A binder for this site on Imm1, an immunity protein from Actinomycetes, has to cover an exposed sheet where nonpolar side chains lie among charged and polar ones. Burying the nonpolar surface is favorable, but each polar group that loses its water needs a new partner. All structures and binding outcomes here come from computation, and none from experiment.

The target's sequence is: MSREPVLRATSESGDVILDPSEDALFMMFEDLEAGDSTYLIVESLTDATGQTYAQSARNDDGTYIVEYRDGRPDRHFGADAQDMRTAHSLIAGWACEIPGWREDVTWRPVSF

The starting nanobody's sequence is: QVQLQESGGGLEQPGGSLRLSCATSGVTSGIKTIGWYRQAPGKQRELVATFNEGGITDYADFVEGRFTISRDNAKNTVYLQMNGLRPEDTAVYYCHALKLTRIRGLKYDYWGQGTQVTVSS

Computed backbone of the complex, before any changes:
């Protein structure tokens, strides 16, 4: 169980990274910043429902959409990050369980 | 955009059976999971059953083996076979898809309109 991958990062290019490091995620954000990719998604593989994930995309003005879902569709939250480094910090914090990511920005509920 | 249309709901007796259908149409590429949620009066919407893109199914604990999710990819339809119905299964059943959007590729929900299942006591 604990030997199986627990995270999967994907991007527009179709690249898949299992159990991405903070540095691997940073490289994915560099692709967004350069315009070589349009989004990235990190999902929890321990949640078979697919309802536990975080995602980001770059806006035309250089800010980033950052969102995470906490296990249920009605627990989906978003923030705009001012730059790539902030977006990376939030996604890596979520993915690697680094304390502070939840408090570092004001998250707002997003419904679809 | 994807469209989800449920059918097959109705009134049934305890111990009875119903088969729900969810027809998918429109832009169906990028679906990562598809399945069923339900919402009983006064309760939160809750997962019933899903498929992921690898064909792995997941069922809520309350299903207790009574329901089976299946799909026919040629018909773009997902089914929920509901056996052993109980009054507590009374709810609106929603087809749900978690899908990548076409524009940014981010993953969001799409819901059908719902179909009522009523199990009399």
């Amino acid at each position: 169980m604990s030997r199986e991958p627990v995270l999967r990062a994907t991007s527009e290019s179709g690249d898949v990274i299992l159990d991405p490091s903070e540095d691997a995620l940073f490289m994915m954000f560099e692709d967004l910043e350069a315009g070589d990719s349009t989004y990235l998604i990190v999902e929890s593989l321990t949640d078979a429902t697919g309802q536990t994930y975080a995602q980001s995309a770059r806006n035309d003005d250089g800010t980033y959409i950052v969102e995470y879902r906490d296990g249920r569709p009605d627990r989906h939250f978003g923030a705009d990050a001012q730059d790539m480094r902030t977006a990376h910090s939030l996604i890596a914090g979520w993915a690697c369980e680094i304390p502070g990511w939840r408090e570092d920005v004001t998250w707002r509920p997003v419904s679809f | 955009q994807v469209q989800l249309q449920e059918s097959g709901g109705g009134l049934e007796q305890p111990g009875g059976s119903l088969r729900l259908s969810c027809a998918t149409s429109g832009v169906t590429s990028g679906i990562k999971t598809i399945g069923w949620y339900r919402q009983a009066p006064g309760k939160q919407r809750e997962l019933v059953a899903t498929f992921n893109e690898g064909g792995i199914t997941d069922y809520a604990d309350f299903v207790e083996g009574r329901f089976t999710i299946s799909r026919d990819n040629a018909k773009n339809t997902v089914y929920l076979q509901m056996n052993g119905l109980r009054p507590e299964d009374t709810a609106v059943y929603y087809c749900h898809a978690l899908k990548l959007t076409r524009i940014r590729g981010l993953k969001y929900d799409y819901w059908g309109q719902g179909t009522q299942v009523t199990v009399s006591s």

Numbering is sequential along each chain and follows no antibody scheme. Most starting contacts come from the binder's CDR3 loop. Each candidate is made from, and compared with, the best design so far, called the parent.

The first candidate changes binder leucine 106 to phenylalanine. This CDR3 leucine rests against target strand residues Gln55, Ser56 and Ala57. The substitution is predicted to diminish binding greatly. The ring keeps those neighbors and also reaches the target's Tyr39, Ile65 and Glu67. The extra contacts do not explain the loss, though the ring may be too bulky.

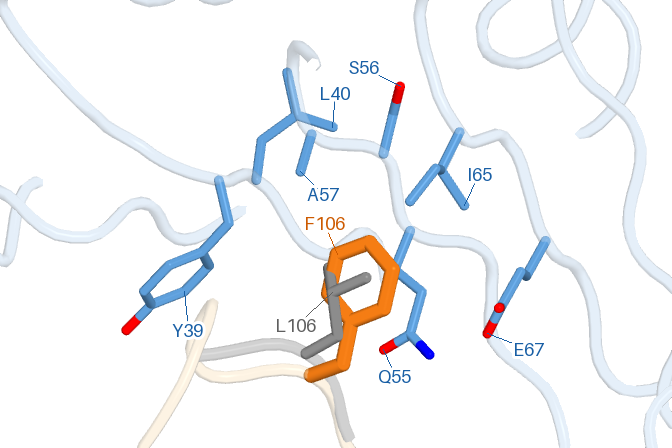
Leucine 106 (gray) to phenylalanine (orange), with target residues in blue, including Tyr39, Gln55, Ala57 and Ile65. Dashes in these pictures mark polar contacts in a single prediction; the discussion ignores those that don't recur across predictions.

Next, binder tyrosine 108 goes to leucine. The tyrosine hydrogen-bonds to the target's Glu67 and lies against His76 and Phe112. The candidate comes out far behind in the prediction. No reliable bound arrangement emerges, plausibly because leucine supplies neither the hydroxyl nor the aromatic face.

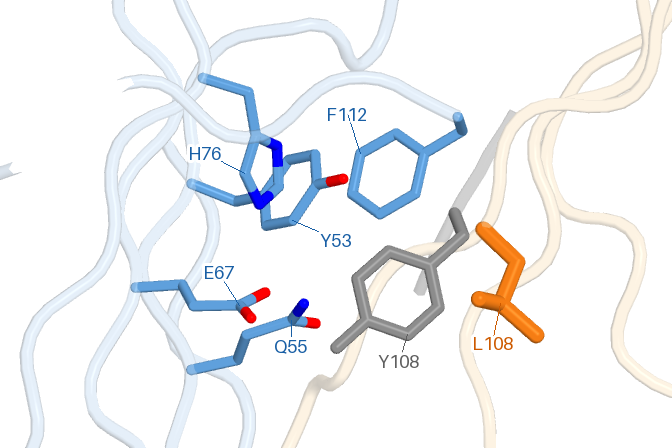
Tyrosine 108 to leucine, overlaid on the parent's pose beside target Glu67, His76 and Phe112.

Changing binder leucine 106 to serine puts a small hydroxyl-bearing residue where leucine covers target Gln55, Ser56 and Ala57. Predicted binding falls sharply. The complex cannot be modelled with confidence, but serine probably leaves too much of this patch uncovered.

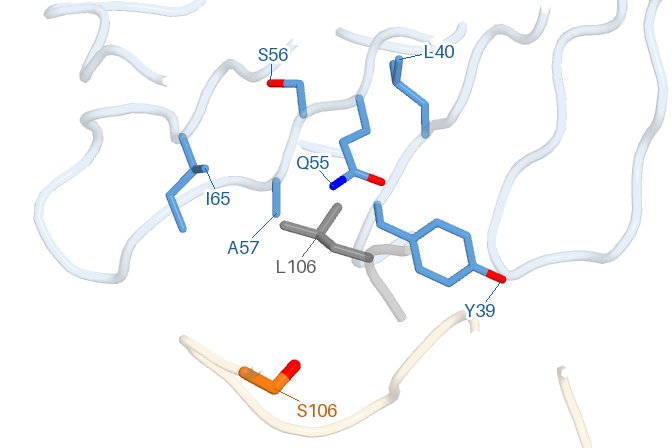
Leucine 106 to serine, overlaid on the parent's pose near target Gln55, Ser56 and Ala57.

Binder leucine 106 to asparagine offers the same target patch a polar side chain closer to leucine's size. It is predicted to diminish binding severely. The binder's placement is uncertain, but the result suggests that similar size cannot replace nonpolar character.

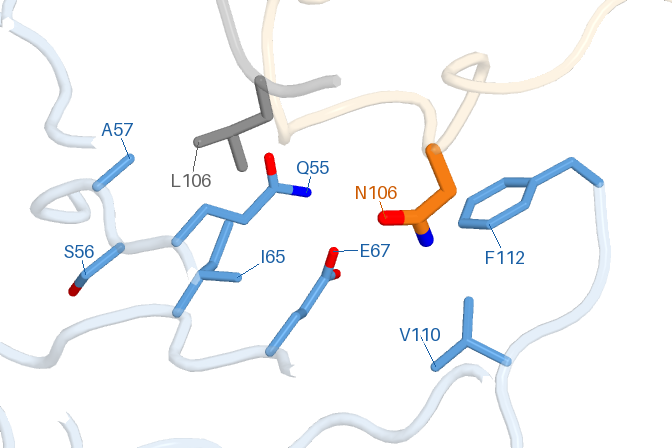
Leucine 106 to asparagine, overlaid on the parent's pose near target Gln55, Ala57 and Ile65.

Another candidate changes binder aspartate 109 to alanine. The aspartate forms a salt bridge with target Arg69 and touches Pro73 and Phe112. This design lands far behind the parent in the prediction. It yields no trustworthy pose, and the missing charge pair is a likely cause.

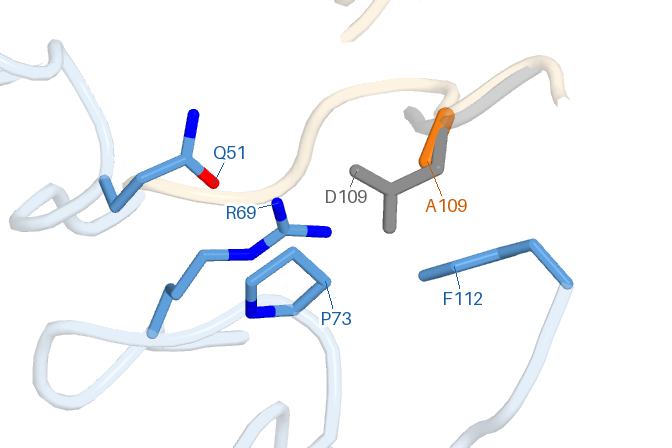
Aspartate 109 to alanine, overlaid on the parent's pose by target Arg69, Pro73 and Phe112.

Binder lysine 107 to leucine replaces a residue that lies on target Ile41 and Tyr53, pairs with Glu43, and hydrogen-bonds through its backbone to Tyr53 and Gln55. The substitution is predicted to boost binding, and this candidate becomes the parent. Leucine gives up the salt bridge but keeps the packing and backbone bonds. Perhaps that bridge does not repay the cost of stripping water from lysine's charge.

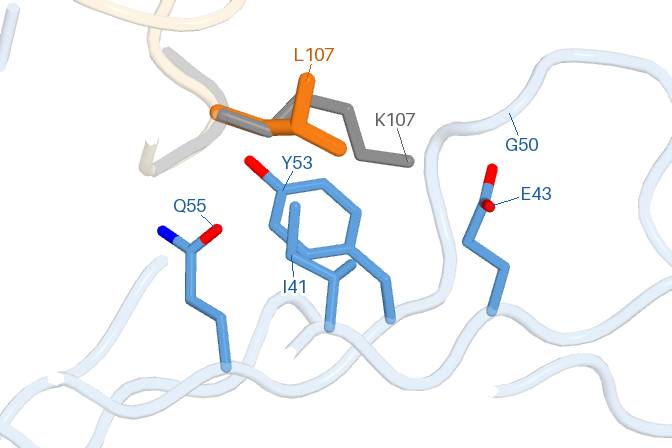
Lysine 107 to leucine among target Ile41, Glu43, Tyr53 and Gln55.

On this parent, binder leucine 106, which now contacts target Gln55 and Ala57, goes to threonine. The candidate comes out far behind in the prediction. Threonine reaches only Gln55. The binder's Leu107 also loses its backbone bond to target Tyr53, and its Tyr108 loses hold of target Glu67. A short, branched side chain seems to unseat the neighboring loop residues.

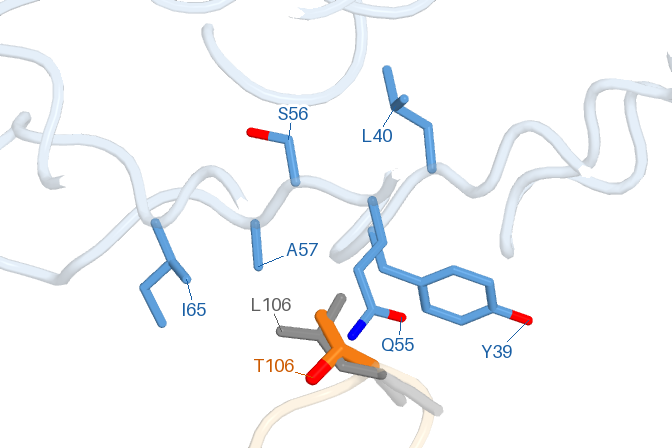
Leucine 106 to threonine beside target Gln55, Ser56 and Ala57.

In CDR1, binder threonine 33 to arginine lengthens a residue that only grazes target Thr49 and Gln51. The change is predicted to diminish binding. Arginine nevertheless hydrogen-bonds to the backbone of target Ala48 and Thr49 and leans on Thr49 and Gly50. Immobilizing and partly dehydrating a flexible, charged side chain may cost more than these contacts return.

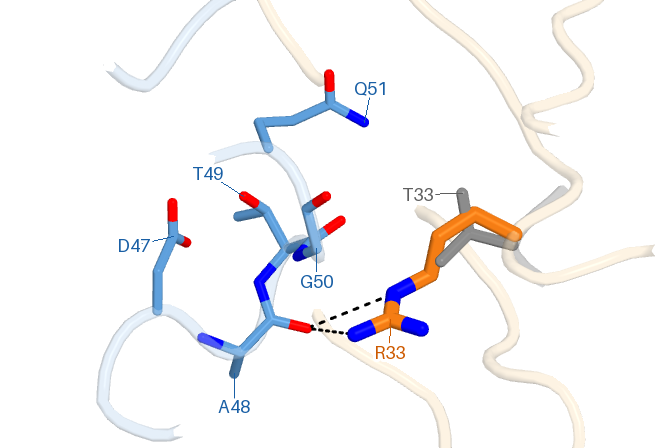
Threonine 33 to arginine by target Ala48, Thr49, Gly50 and Gln51.

Binder leucine 100 to glutamine alters a CDR3 residue in faint contact with target Tyr39 and Ile41. The candidate comes out ahead in the prediction, and Gln100 is carried forward with Leu107. Glutamine hydrogen-bonds to target Tyr39 and settles against Ile41, while binder Leu106 gains contact with target Ile65. A polar tip on a nonpolar stem appears to suit this mixed surface.

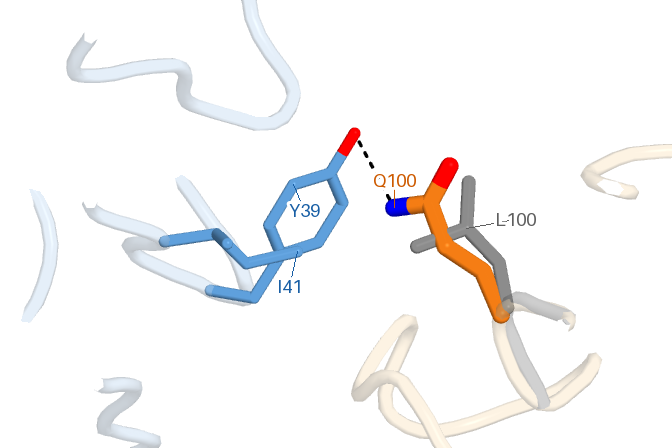
Leucine 100 to glutamine with target Tyr39 and Ile41.

Binder leucine 106, now against target Gln55, Ala57 and Ile65, is next changed to proline. Predicted binding drops steeply, and no dependable complex is obtained. Proline has less reach and constrains the backbone, either of which could disturb this segment.

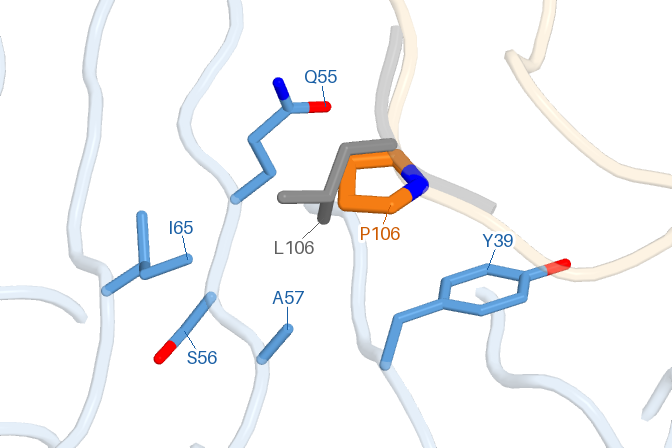
Leucine 106 to proline near target Gln55, Ala57 and Ile65.

Binder leucine 106 to isoleucine presents those same target residues with an isomer. The prediction puts it behind the parent. Isoleucine touches only Gln55, and, as with threonine, the neighboring hydrogen bonds to target Tyr53 and Glu67 disappear. Both residues branch at the carbon next to the backbone, which suggests that shape matters here as well as hydrophobicity.

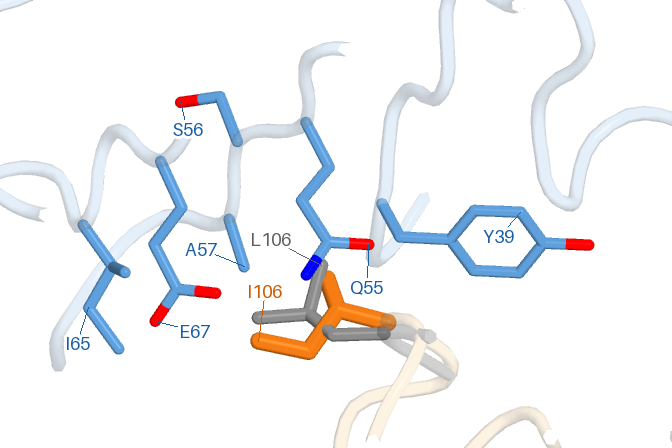
Leucine 106 to isoleucine near target Gln55, Ala57, Ile65 and Glu67.

Binder arginine 104 to proline removes a side chain that hydrogen-bonds to target Asn59 and the backbone of Arg58. Predicted binding is essentially unchanged, so the parent stays. Proline sits against target Thr38 and Ala57 and makes a backbone hydrogen bond to Thr38, possibly an even trade.

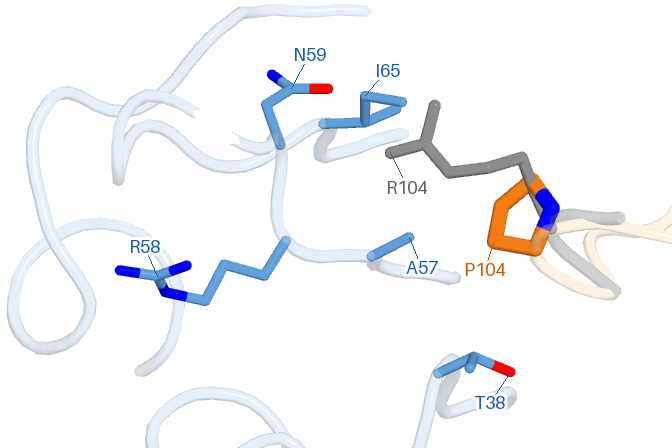
Arginine 104 to proline with target Thr38, Ala57, Arg58 and Asn59.

Binder glycine 105 to phenylalanine adds a ring where the loop just brushes target Tyr39 and Ile41. The candidate comes out about level in the prediction and is not kept. The ring meets Tyr39, but that contact may only offset the loss of glycine's backbone freedom.

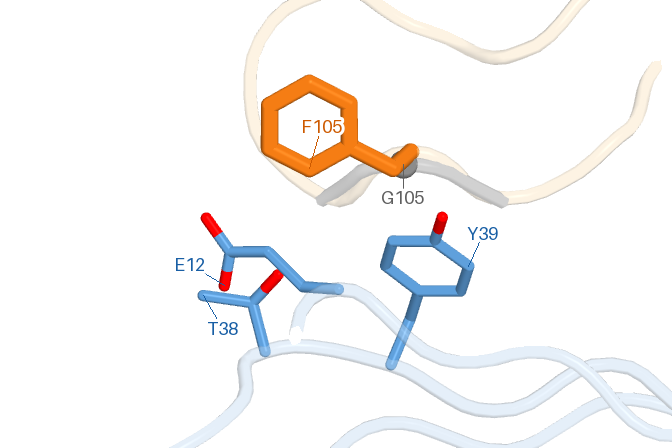
Glycine 105 to phenylalanine near target Glu12, Thr38 and Tyr39.

In CDR2, binder aspartate 58 goes to valine. The aspartate scarcely reaches target loop residues Ala48 and Thr49. This substitution is predicted to boost binding and joins the parent. Valine rests on target Ala48, and binder Asn52 gains a hydrogen bond to that alanine's backbone. Removing an unpaired charge probably lets the loops fit together better, although binder Glu53 now lies near the like charge of target Glu43.

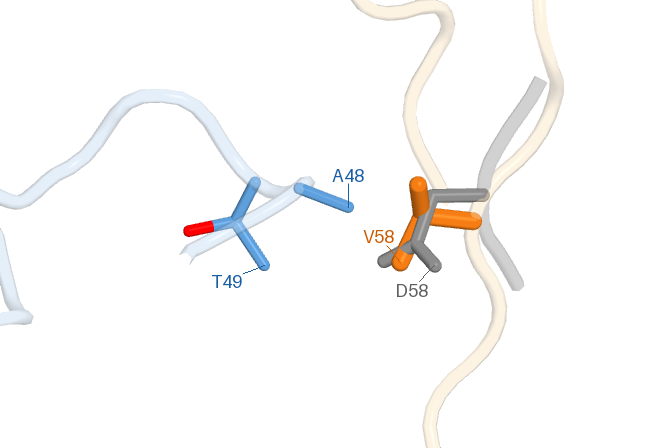
Aspartate 58 to valine beside target Ala48 and Thr49.

Binder glycine 105, still at the fringe of target Tyr39 and Ile41, is then changed to isoleucine. The candidate falls behind in the prediction. Isoleucine contacts Tyr39, but binder Gln100 loses its hydrogen bond to that tyrosine, which may explain why this substitution is costlier than phenylalanine.

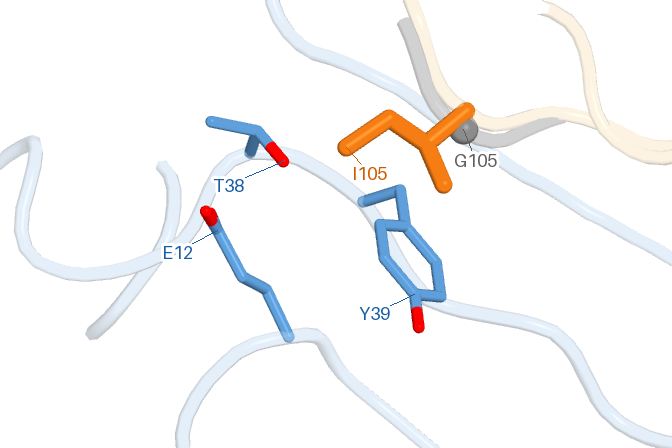
Glycine 105 to isoleucine near target Glu12, Thr38 and Tyr39.

Binder arginine 104 to leucine replaces a residue that, in this parent, hydrogen-bonds to target Asn59. Predicted binding holds roughly steady, and the parent is retained. Leucine only skims target Thr38, Tyr39, Ala57 and Ile65, so the arginine's bond seems to contribute little.

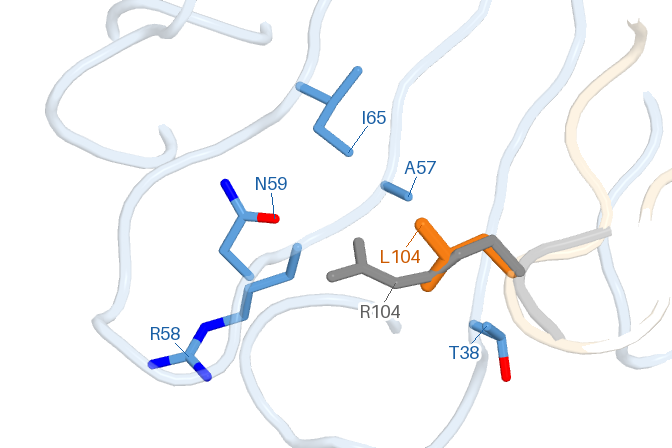
Arginine 104 to leucine with target Thr38, Ala57, Asn59 and Ile65.

Binder leucine 107 to isoleucine reshapes the side chain lying on target Ile41 and Tyr53. The prediction shows about a tie, and leucine stays. Isoleucine preserves that packing and the backbone bonds to target Tyr53 and Gln55, so this position apparently accepts branching that position 106 does not.

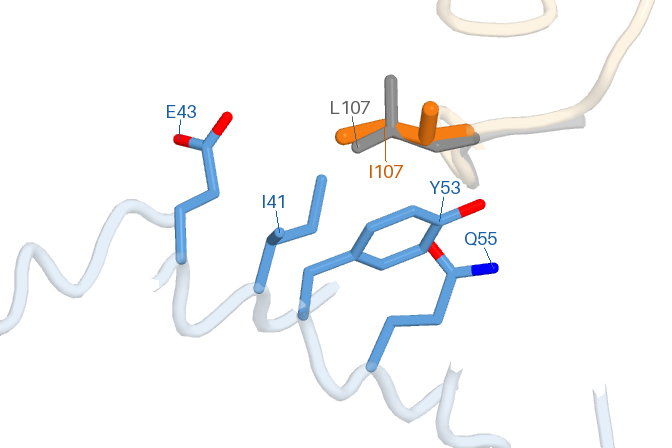
Leucine 107 to isoleucine among target Ile41, Glu43, Tyr53 and Gln55.

The best design overall carries lysine 107 to leucine, leucine 100 to glutamine and aspartate 58 to valine. It comes out far ahead of the starting nanobody in the prediction, with a confidently modelled interface.

Its sequence is: QVQLQESGGGLEQPGGSLRLSCATSGVTSGIKTIGWYRQAPGKQRELVATFNEGGITVYADFVEGRFTISRDNAKNTVYLQMNGLRPEDTAVYYCHALKQTRIRGLLYDYWGQGTQVTVSS

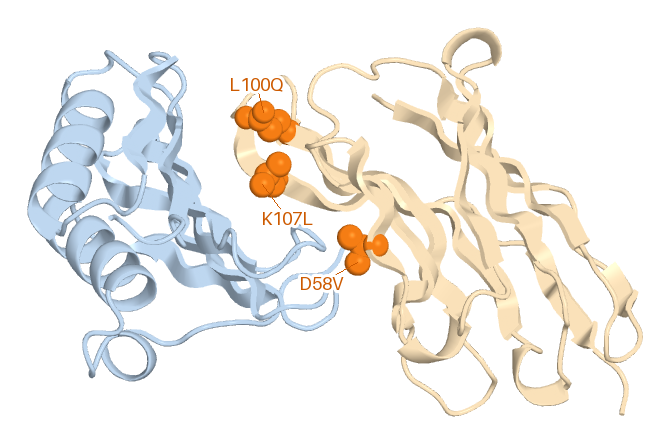
The final complex, with the target pale blue, the binder pale orange and the substituted side chains as orange spheres.

Against this target, the predictions favor an interface carried by binder residues 106 to 109. Position 106 calls for leucine over target Gln55 and Ala57, and position 107 for leucine or isoleucine on target Ile41 and Tyr53, with its backbone bonds intact. Binder Tyr108 supplies a hydroxyl for target Glu67 and a ring for Phe112, while binder Asp109 supplies a negative charge for target Arg69. Around this core, predicted binding benefits from glutamine at binder position 100, bonded to target Tyr39, and a small nonpolar valine at 58, against target Ala48. Binder position 104 tolerates both proline and leucine.

The predictions disfavor polar, aromatic, beta-branched or proline replacements at binder position 106, leucine at 108, alanine at 109, arginine at 33 and isoleucine at 105. Added contacts alone are a poor guide, since the favored substitutions suit their local surface while leaving the CDR3 core seated.